A minibinder against a bacterial transposase IS200-like domain-containing protein

Target sequence: MQYRRATIEGGTYFFTLVTHKRQRLLSLPTNVSLLRNIFRDVMQQHPFIIDAFVLLPDHLHCLWTLPQGDRNFSTRWRLIKSYFSRQCITLSQENLSTSRQNKKERAIWQRSFWEHLIRDEVDFKNHLEYIHYNPVKHGLVKAPKDWEYSSFHRSVRQGTYDITWGAGQGIVFDSNIGKE

Starting binder: MRRRLDPDALADFSREVYRAMSSSSSGPASDALDDEDFDRFRRFIAQILRRDPEVPIDPPAVLAEQLDVW

Predicted complex (target, then binder):
Amino acid sequence: MQYRRATIEGGTYFFTLVTHKRQRLLSLPTNVSLLRNIFRDVMQQHPFIIDAFVLLPDHLHCLWTLPQGDRNFSTRWRLIKSYFSRQCITLSQENLSTSRQNKKERAIWQRSFWEHLIRDEVDFKNHLEYIHYNPVKHGLVKAPKDWEYSSFHRSVRQGTYDITWGAGQGIVFDSNIGKE
Amino acid sequence: MRRRLDPDALADFSREVYRAMSSSSSGPASDALDDEDFDRFRRFIAQILRRDPEVPIDPPAVLAEQLDVW
Repeated sequence: MQYRRATIEGGTYFFTLVTHKRQRLLSLPTNVSLLRNIFRDVMQQHPFIIDAFVLLPDHLHCLWTLPQGDRNFSTRWRLIKSYFSRQCITLSQENLSTSRQNKKERAIWQRSFWEHLIRDEVDFKNHLEYIHYNPVKHGLVKAPKDWEYSSFHRSVRQGTYDITWGAGQGIVFDSNIGKE
Repeated sequence: MRRRLDPDALADFSREVYRAMSSSSSGPASDALDDEDFDRFRRFIAQILRRDPEVPIDPPAVLAEQLDVW
């Protein structure tokens, strides 16, 4: 039985968010630009470090580190999901008023998201690799370097990976690493 | 060797980054943070600079490390 919440101030968290019905709308270029702008606006008011990020057509994964004294990832995701749902380009024609914002959000996002507090350096490394390998895992590209919407490229510049990391390898993660 | 920014310079730079993060270019932020929220923002900027000591002390460069990585 778990009596303690798996959250701490200044913690690093792994997240997975998935679109409603796995609609492939997140990687449309207009929606990518929108999400970047929303992240900037939310980050301005509710700071967080993006340690890793990957945006796929129907879901995203990221690692965030929250500021000391702050464990409120819920407010951040609520704002991000709400702002994105109001403004994103969809494949269906929905003309929603502000009063129907919850219906609009449920048309874009699945209701729940996965969150996992990173326990240690090994746990961090495993989730970092899961994030960066994810486009290969899903068969979108043959190597992490080939997926544009990924923090992989920053990690290569910083020396974490060789540019060919994950190419031609069938990397398999422990079943408790990553959720989607 | 570790790069250091004195406390006043960090605060000034943090204000520059905060202003640059507005989606509006209408000038001074009308939604300015109170002292405690600004202190939290300043610590966030300090953390970015510590994690990447080669990033220029320049708002576009700092923002790119967080927002243009994907």

Every structure, gain, loss and unchanged result described here was a computational estimate, not a measurement.

The first mutant carried p.Phe41Met, and its predicted binding trailed that of the template, the best design so far, by a wide margin. Phe41, in the binder's second helix, had only grazed target Gln44 and Pro47. With methionine there, no reliable pose emerged. Such slight contacts did not explain so large a loss, although the ring may have supported the binder's own fold.

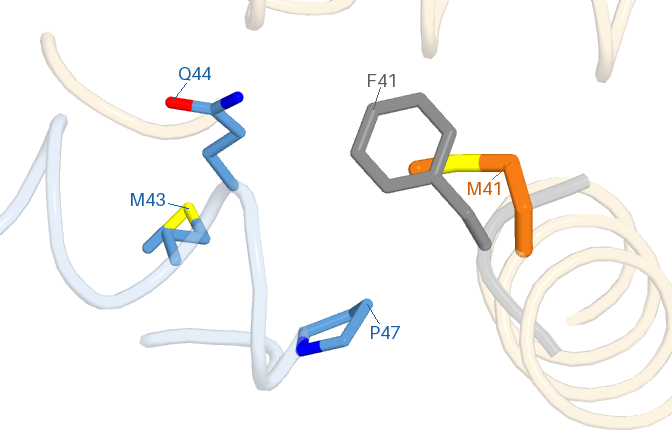
The p.Phe41Met site is shown beside target Met43, Gln44 and Pro47, with the old side chain gray, the new one orange and target residues blue. These views use one predicted model apiece and draw its polar contacts as dashes; the text follows the consensus of the predictions, so the two can differ.

The pairing of p.Met21Ala and p.Leu67Tyr was likely a setback. Met21, in the binder's first helix, had rested against target Arg40, Met43 and Gln44. Leu67, in the third, had touched target Phe39 and Arg40 while its backbone hydrogen-bonded to Arg36. The mutant could not be placed with confidence, and the loss could not be assigned to either replacement.

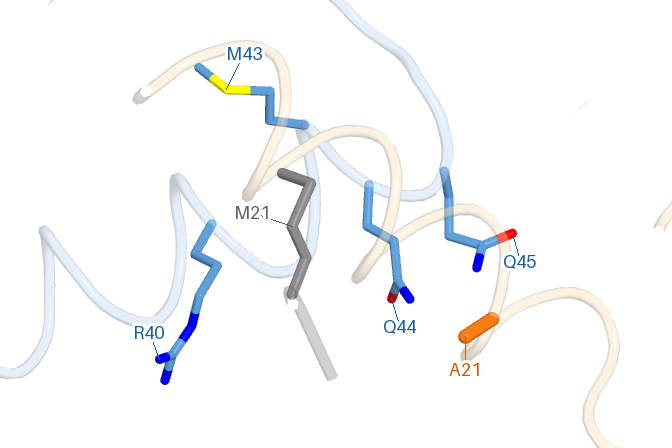
The p.Met21Ala replacement is overlaid on the earlier pose, near target Arg40, Met43 and Gln44.

With p.Met21Thr and p.Arg40Tyr, the modelled association seemed to deteriorate. Binder Arg40, in the second helix, had formed a salt bridge with target Asp70, hydrogen-bonded to the Gln45 backbone and touched Pro67, though it lay near the like-charged Arg76. Tyrosine could not keep a salt bridge, and threonine lacked methionine's reach. Either might have mattered, and the pose was uncertain.

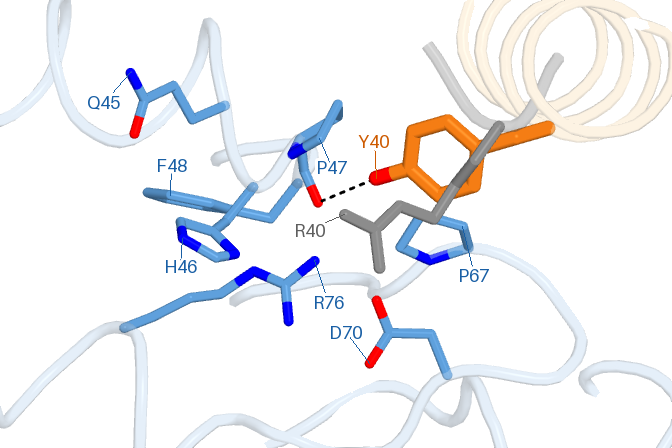
The p.Arg40Tyr site is shown with target Gln45, Pro67, Asp70 and Arg76.

Where p.Phe41Arg was made, predicted affinity slipped. A flexible, charged side chain replaced the ring at the edge of target Gln44 and Pro47, and no dependable pose resulted. As with methionine, the position seemed to matter more than its light contacts implied.

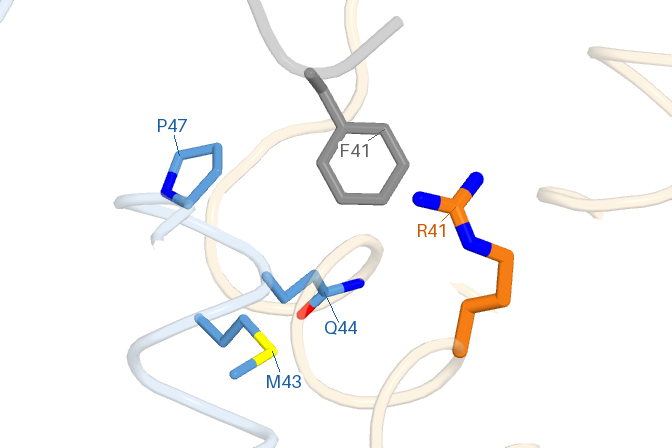
The p.Phe41Arg replacement is overlaid on the earlier pose, beside target Met43, Gln44 and Pro47.

Computed binding by the mutant combining p.Leu33Thr and p.Phe44Met fell short of the template's. Leu33, in a binder loop, had only brushed target Gln45, whereas Phe44, in the second helix, had covered the nonpolar patch of target Met43, Pro47, Phe48 and Ile49. Losing the ring was the more obvious suspect, but the mutant had no clear pose and the two effects could not be separated.

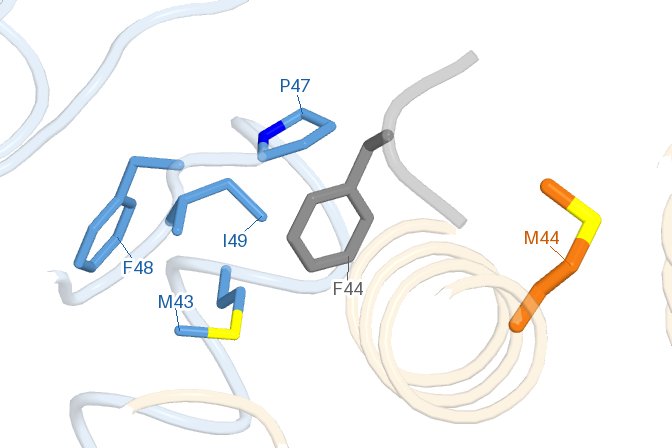
The p.Phe44Met replacement is overlaid on the earlier pose, against target Met43, Pro47, Phe48 and Ile49.

The replacement p.Asp52Phe was likely an improvement. Asp52, in the loop after the binder's second helix, had scarcely reached target Gln158. Phenylalanine lay against both Arg154 and Gln158, plausibly because a broad ring could cover the hydrocarbon portions of those long side chains. Although binder Arg51 lost touch with target Ile49, this mutant became the template.

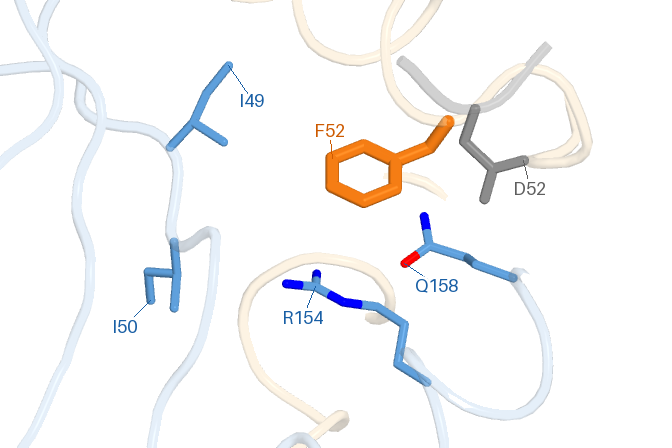
The p.Asp52Phe site is shown with target Ile49, Ile50, Arg154 and Gln158.

With p.Phe44Leu, the predicted association deteriorated sharply, and no trustworthy pose remained. Leucine kept the hydrophobic character, so the patch running from target Met43 to Ile49 apparently needed something more, perhaps the size and flat face of phenylalanine.

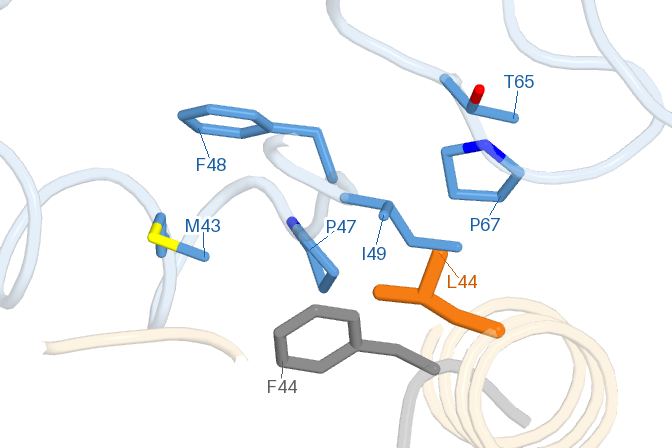
The p.Phe44Leu site is shown with target Met43, Pro47, Phe48 and Ile49.

Where p.Glu65Asp was made, computed affinity dropped steeply. Glu65, in the binder's third helix, had lain against target Arg154 and hydrogen-bonded to it through the backbone. The mutant had no settled pose despite keeping the charge. Aspartate's shorter reach, or its poorer fit to a helix, may have been responsible.

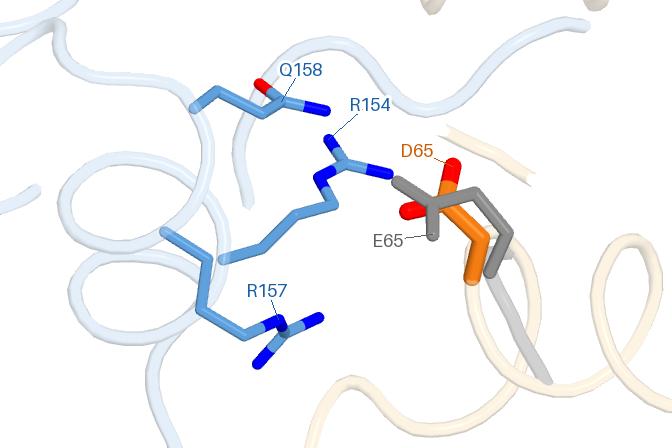
The p.Glu65Asp site is shown with target Arg154, Arg157 and Gln158.

Predicted binding by the p.Leu67Ala mutant trailed that of the template. Alanine touched target Arg40 and Met43, but the contact with Phe39 and the backbone hydrogen bond to Arg36 disappeared. New hydrogen bonds from binder Ser23 to target Asp41, and a salt bridge from binder Asp68 to target Arg40, did not compensate. A methyl group probably covered too little of this target helix.

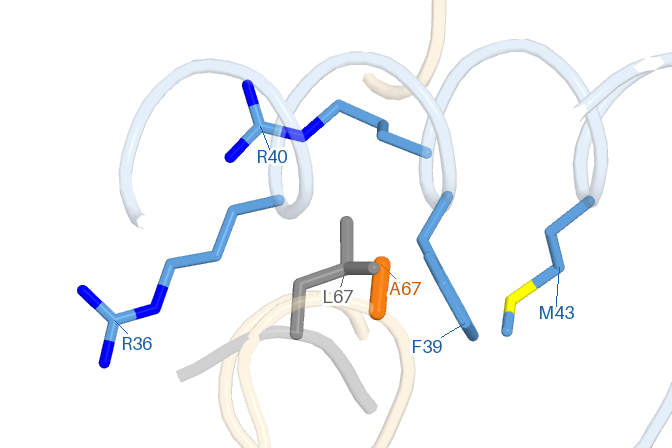
The p.Leu67Ala site is shown with target Arg36, Phe39, Arg40 and Met43.

On its own, p.Phe44Met was likely a setback. The binder shifted, and methionine met target Arg40 and Met43, leaving Pro47, Phe48 and Ile49 behind. Binder Arg43, Arg51 and Phe52 picked up contacts with target Gln44, Pro47 and Thr65, respectively, but the ring seemed to have been what held the second helix in place.

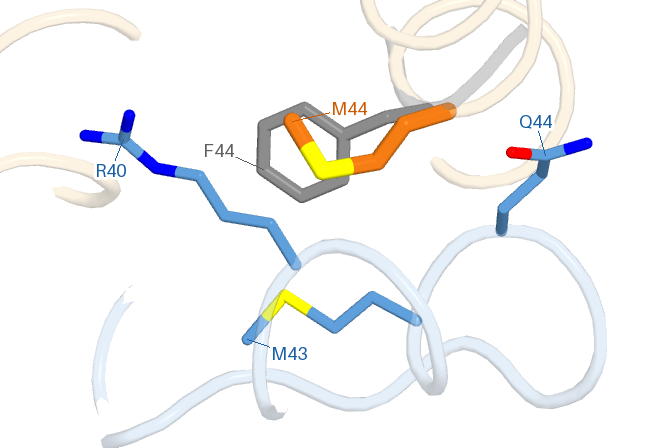
The p.Phe44Met site is shown near target Arg40, Met43 and Gln44, with the old binder overlaid on the new pose.

With p.Ile48Leu and p.Gln66Phe, the modelled association seemed to deteriorate badly. Binder Ile48, in the second helix, had leaned on target Ile49. Binder Gln66, in the third, had touched target Met43 and hydrogen-bonded to the Ile50 backbone, a bond that a phenyl ring could not make. With no credible pose, neither that loss nor the altered branching at position 48 could be singled out.

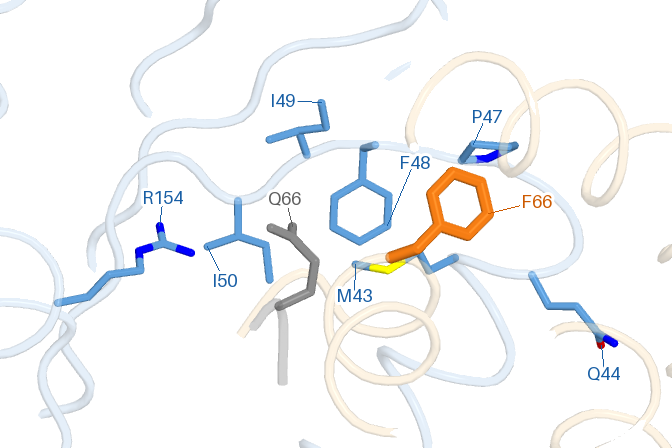
The p.Gln66Phe replacement is overlaid on the earlier pose, near target Met43, Ile49 and Ile50.

Where p.Arg4Pro and p.Glu65His were made together, predicted affinity climbed markedly. Binder position 4, in a loop, had no lasting contact with the target before or after. His65 kept both of glutamate's interactions with target Arg154 and added a hydrogen bond to Gln158. Binder Glu54 also bonded to Gln158, while binder Phe41 settled against target Pro47 and binder Leu67 against target Met43. Histidine offered the more visible explanation, but an indirect effect of proline could not be excluded. Both replacements entered the template.

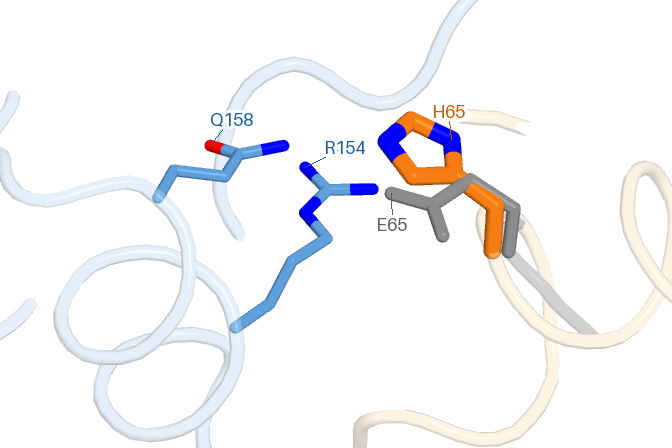
The p.Glu65His site is shown with target Arg154 and Gln158.

Computed binding by the mutant with p.Phe44Lys and p.Asp68Gln lagged far behind the template's, and its pose was unresolved. Lysine brought a charge to the ring's nonpolar patch, while Asp68, in the binder's terminal loop, had only skimmed target Arg36. Earlier results cast suspicion on position 44, without clearing the other replacement.

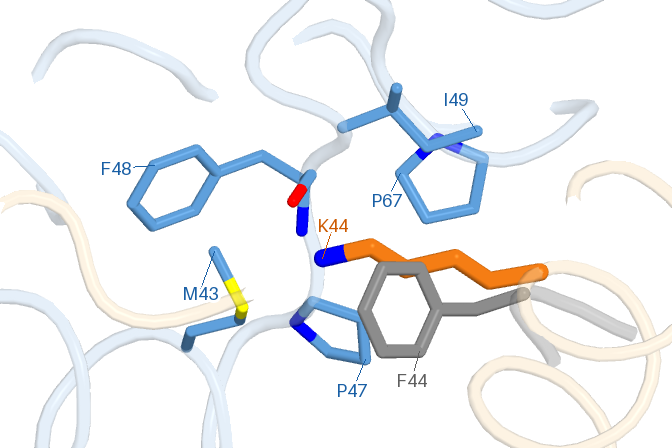
The p.Phe44Lys replacement is overlaid on the earlier pose, against target Met43, Pro47, Phe48 and Ile49.

The replacement p.Trp70Gln was likely a severe setback. The binder's terminal tryptophan had nestled among target Arg36, Phe39, Phe53 and Tyr149, with a backbone hydrogen bond to Arg36. Glutamine, smaller and polar, presumably could not fill that aromatic site, and no convincing pose was found.

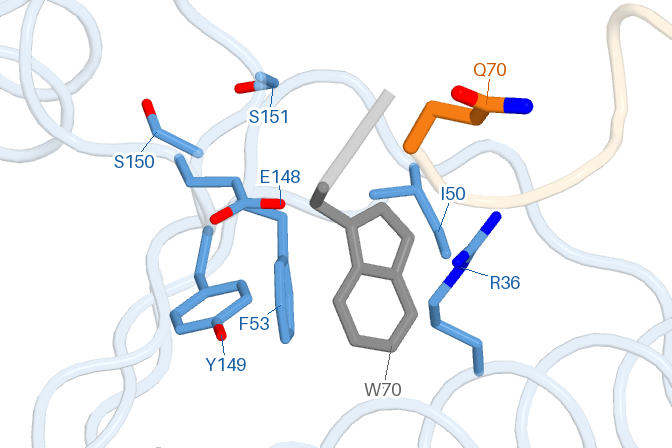
The p.Trp70Gln site is shown with target Arg36, Phe53, Tyr149 and Ser150.

With p.Phe41Tyr, the predicted association seemed to weaken. Tyrosine kept the ring's contacts with target Gln44 and Pro47, but neighboring binder Arg40 lost its salt bridge to target Asp70. The hydroxyl may have nudged this part of the helix while adding no bond of its own.

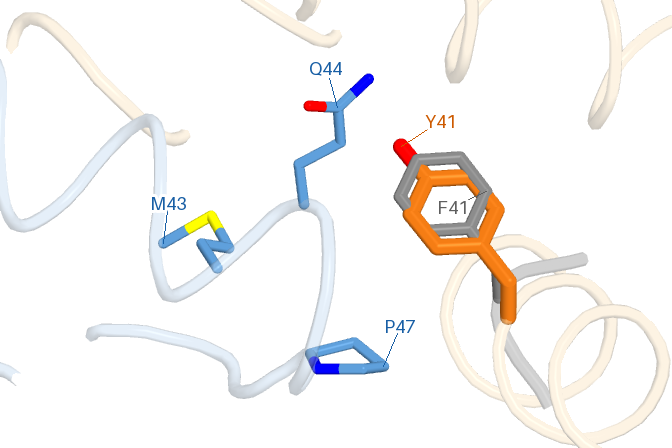
The p.Phe41Tyr site is shown with target Met43, Gln44 and Pro47.

Where p.Leu67Tyr was made alone, modelled affinity climbed. The pose shifted, and tyrosine spread over target Arg40, Met43 and Gln44, giving up Phe39 and the backbone bond to Arg36. Binder Gln47 gained a hydrogen bond to the target's Leu66 backbone, and binder Arg51 bonded to target Thr12 and lay against Thr65, while binder Tyr18 lost its hold on target Gln44 and Gln45. The larger ring apparently favored a better overall seating, and it was carried forward. Its earlier loss alongside p.Met21Ala could have reflected either that partner or the older template.

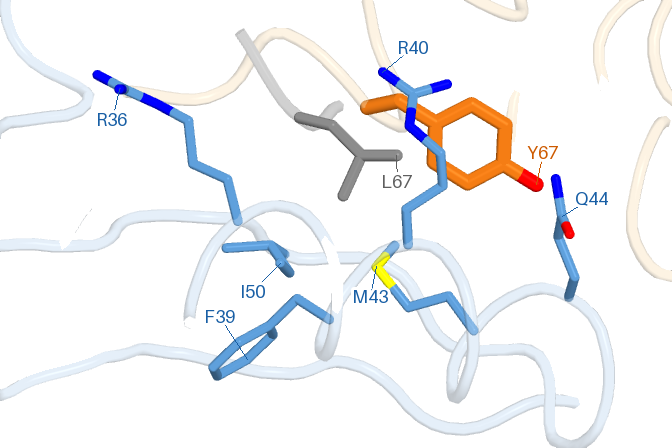
The p.Leu67Tyr site is shown with target Arg36, Phe39, Arg40, Met43 and Gln44.

Predicted binding by the mutant bearing p.Gly27Arg and p.Asp37Phe trailed that of the template. Neither binder position had engaged the target consistently. Arg27, in a loop, now formed a salt bridge with target Asp41 and touched Tyr83, and Phe37, in the second helix, met target Pro47. Binder Tyr18, Ser22 and Ser25 also gained contacts, but binder Arg51 lost its bond to target Thr12, and binder Tyr67 left target Gln44. The added contacts may have come at the cost of the existing fit.

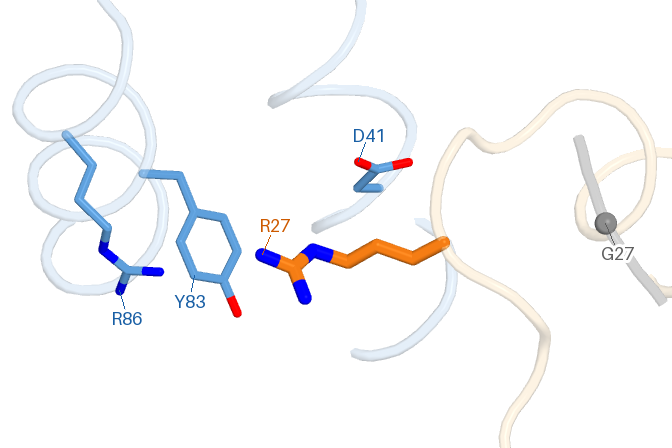
The p.Gly27Arg site is shown near target Asp41, Tyr83 and Arg86, with the old binder overlaid on the new pose.

The replacement p.Phe44Tyr was likely a setback. Tyrosine stayed on target Pro47, Phe48 and Ile49 and hydrogen-bonded to the Phe48 backbone, but lost phenylalanine's contact with Pro67. Binder Arg51 let go of target Thr12, and binder Tyr67 traded its packing against target Gln44 for a hydrogen bond. Even an added hydroxyl seemed to disturb this site.

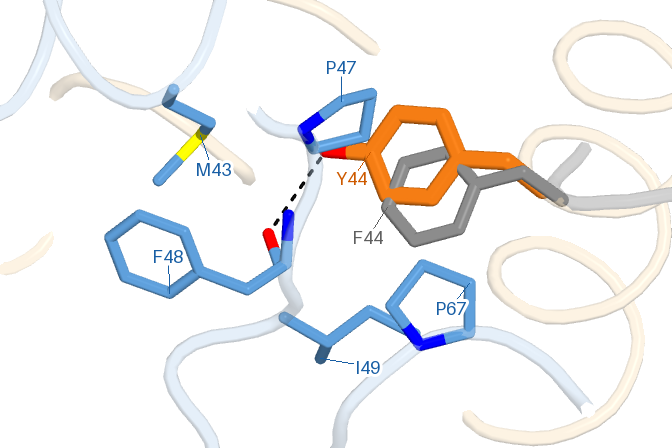
The p.Phe44Tyr site is shown with target Pro47, Phe48, Ile49 and Pro67.

The best design combined p.Arg4Pro, p.Asp52Phe, p.Glu65His and p.Leu67Tyr. It was predicted to bind far better than the starting binder, with a confidently modelled interface.

Final binder: MRRPLDPDALADFSREVYRAMSSSSSGPASDALDDEDFDRFRRFIAQILRRFPEVPIDPPAVLAHQYDVW

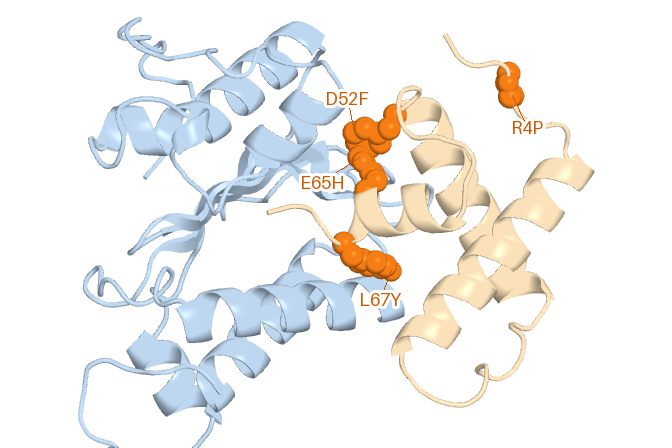
The whole final complex is shown with the target pale blue, the binder pale orange and the side chains that differ from the start as orange spheres.

Overall, the predictions favored aromatic side chains at the main binder positions: Phe44 on target Pro47, Phe48, Ile49 and Pro67; Trp70 among target Leu35, Arg36, Phe39, Phe53, Tyr149 and Ser150; and Tyr67 across target Arg40, Met43 and Gln44. They also favored phenylalanine at binder position 52, which ended up against target Ile49, and at position 41, despite its peripheral place. Binder His65, tested only together with Pro4, appeared to suit target Arg154 and Gln158.

Polar support came from binder Arg51 to target Thr12, Asp51 and Thr65, from binder Asp68 to target Arg40, and from binder Gln47 and Gln66 to the target backbone, though none of these residues was varied alone. The predictions argued against every alternative tried at binder positions 41 and 44, even tyrosine, against shrinking positions 65, 67 or 70, and against adding contacts that displaced established ones.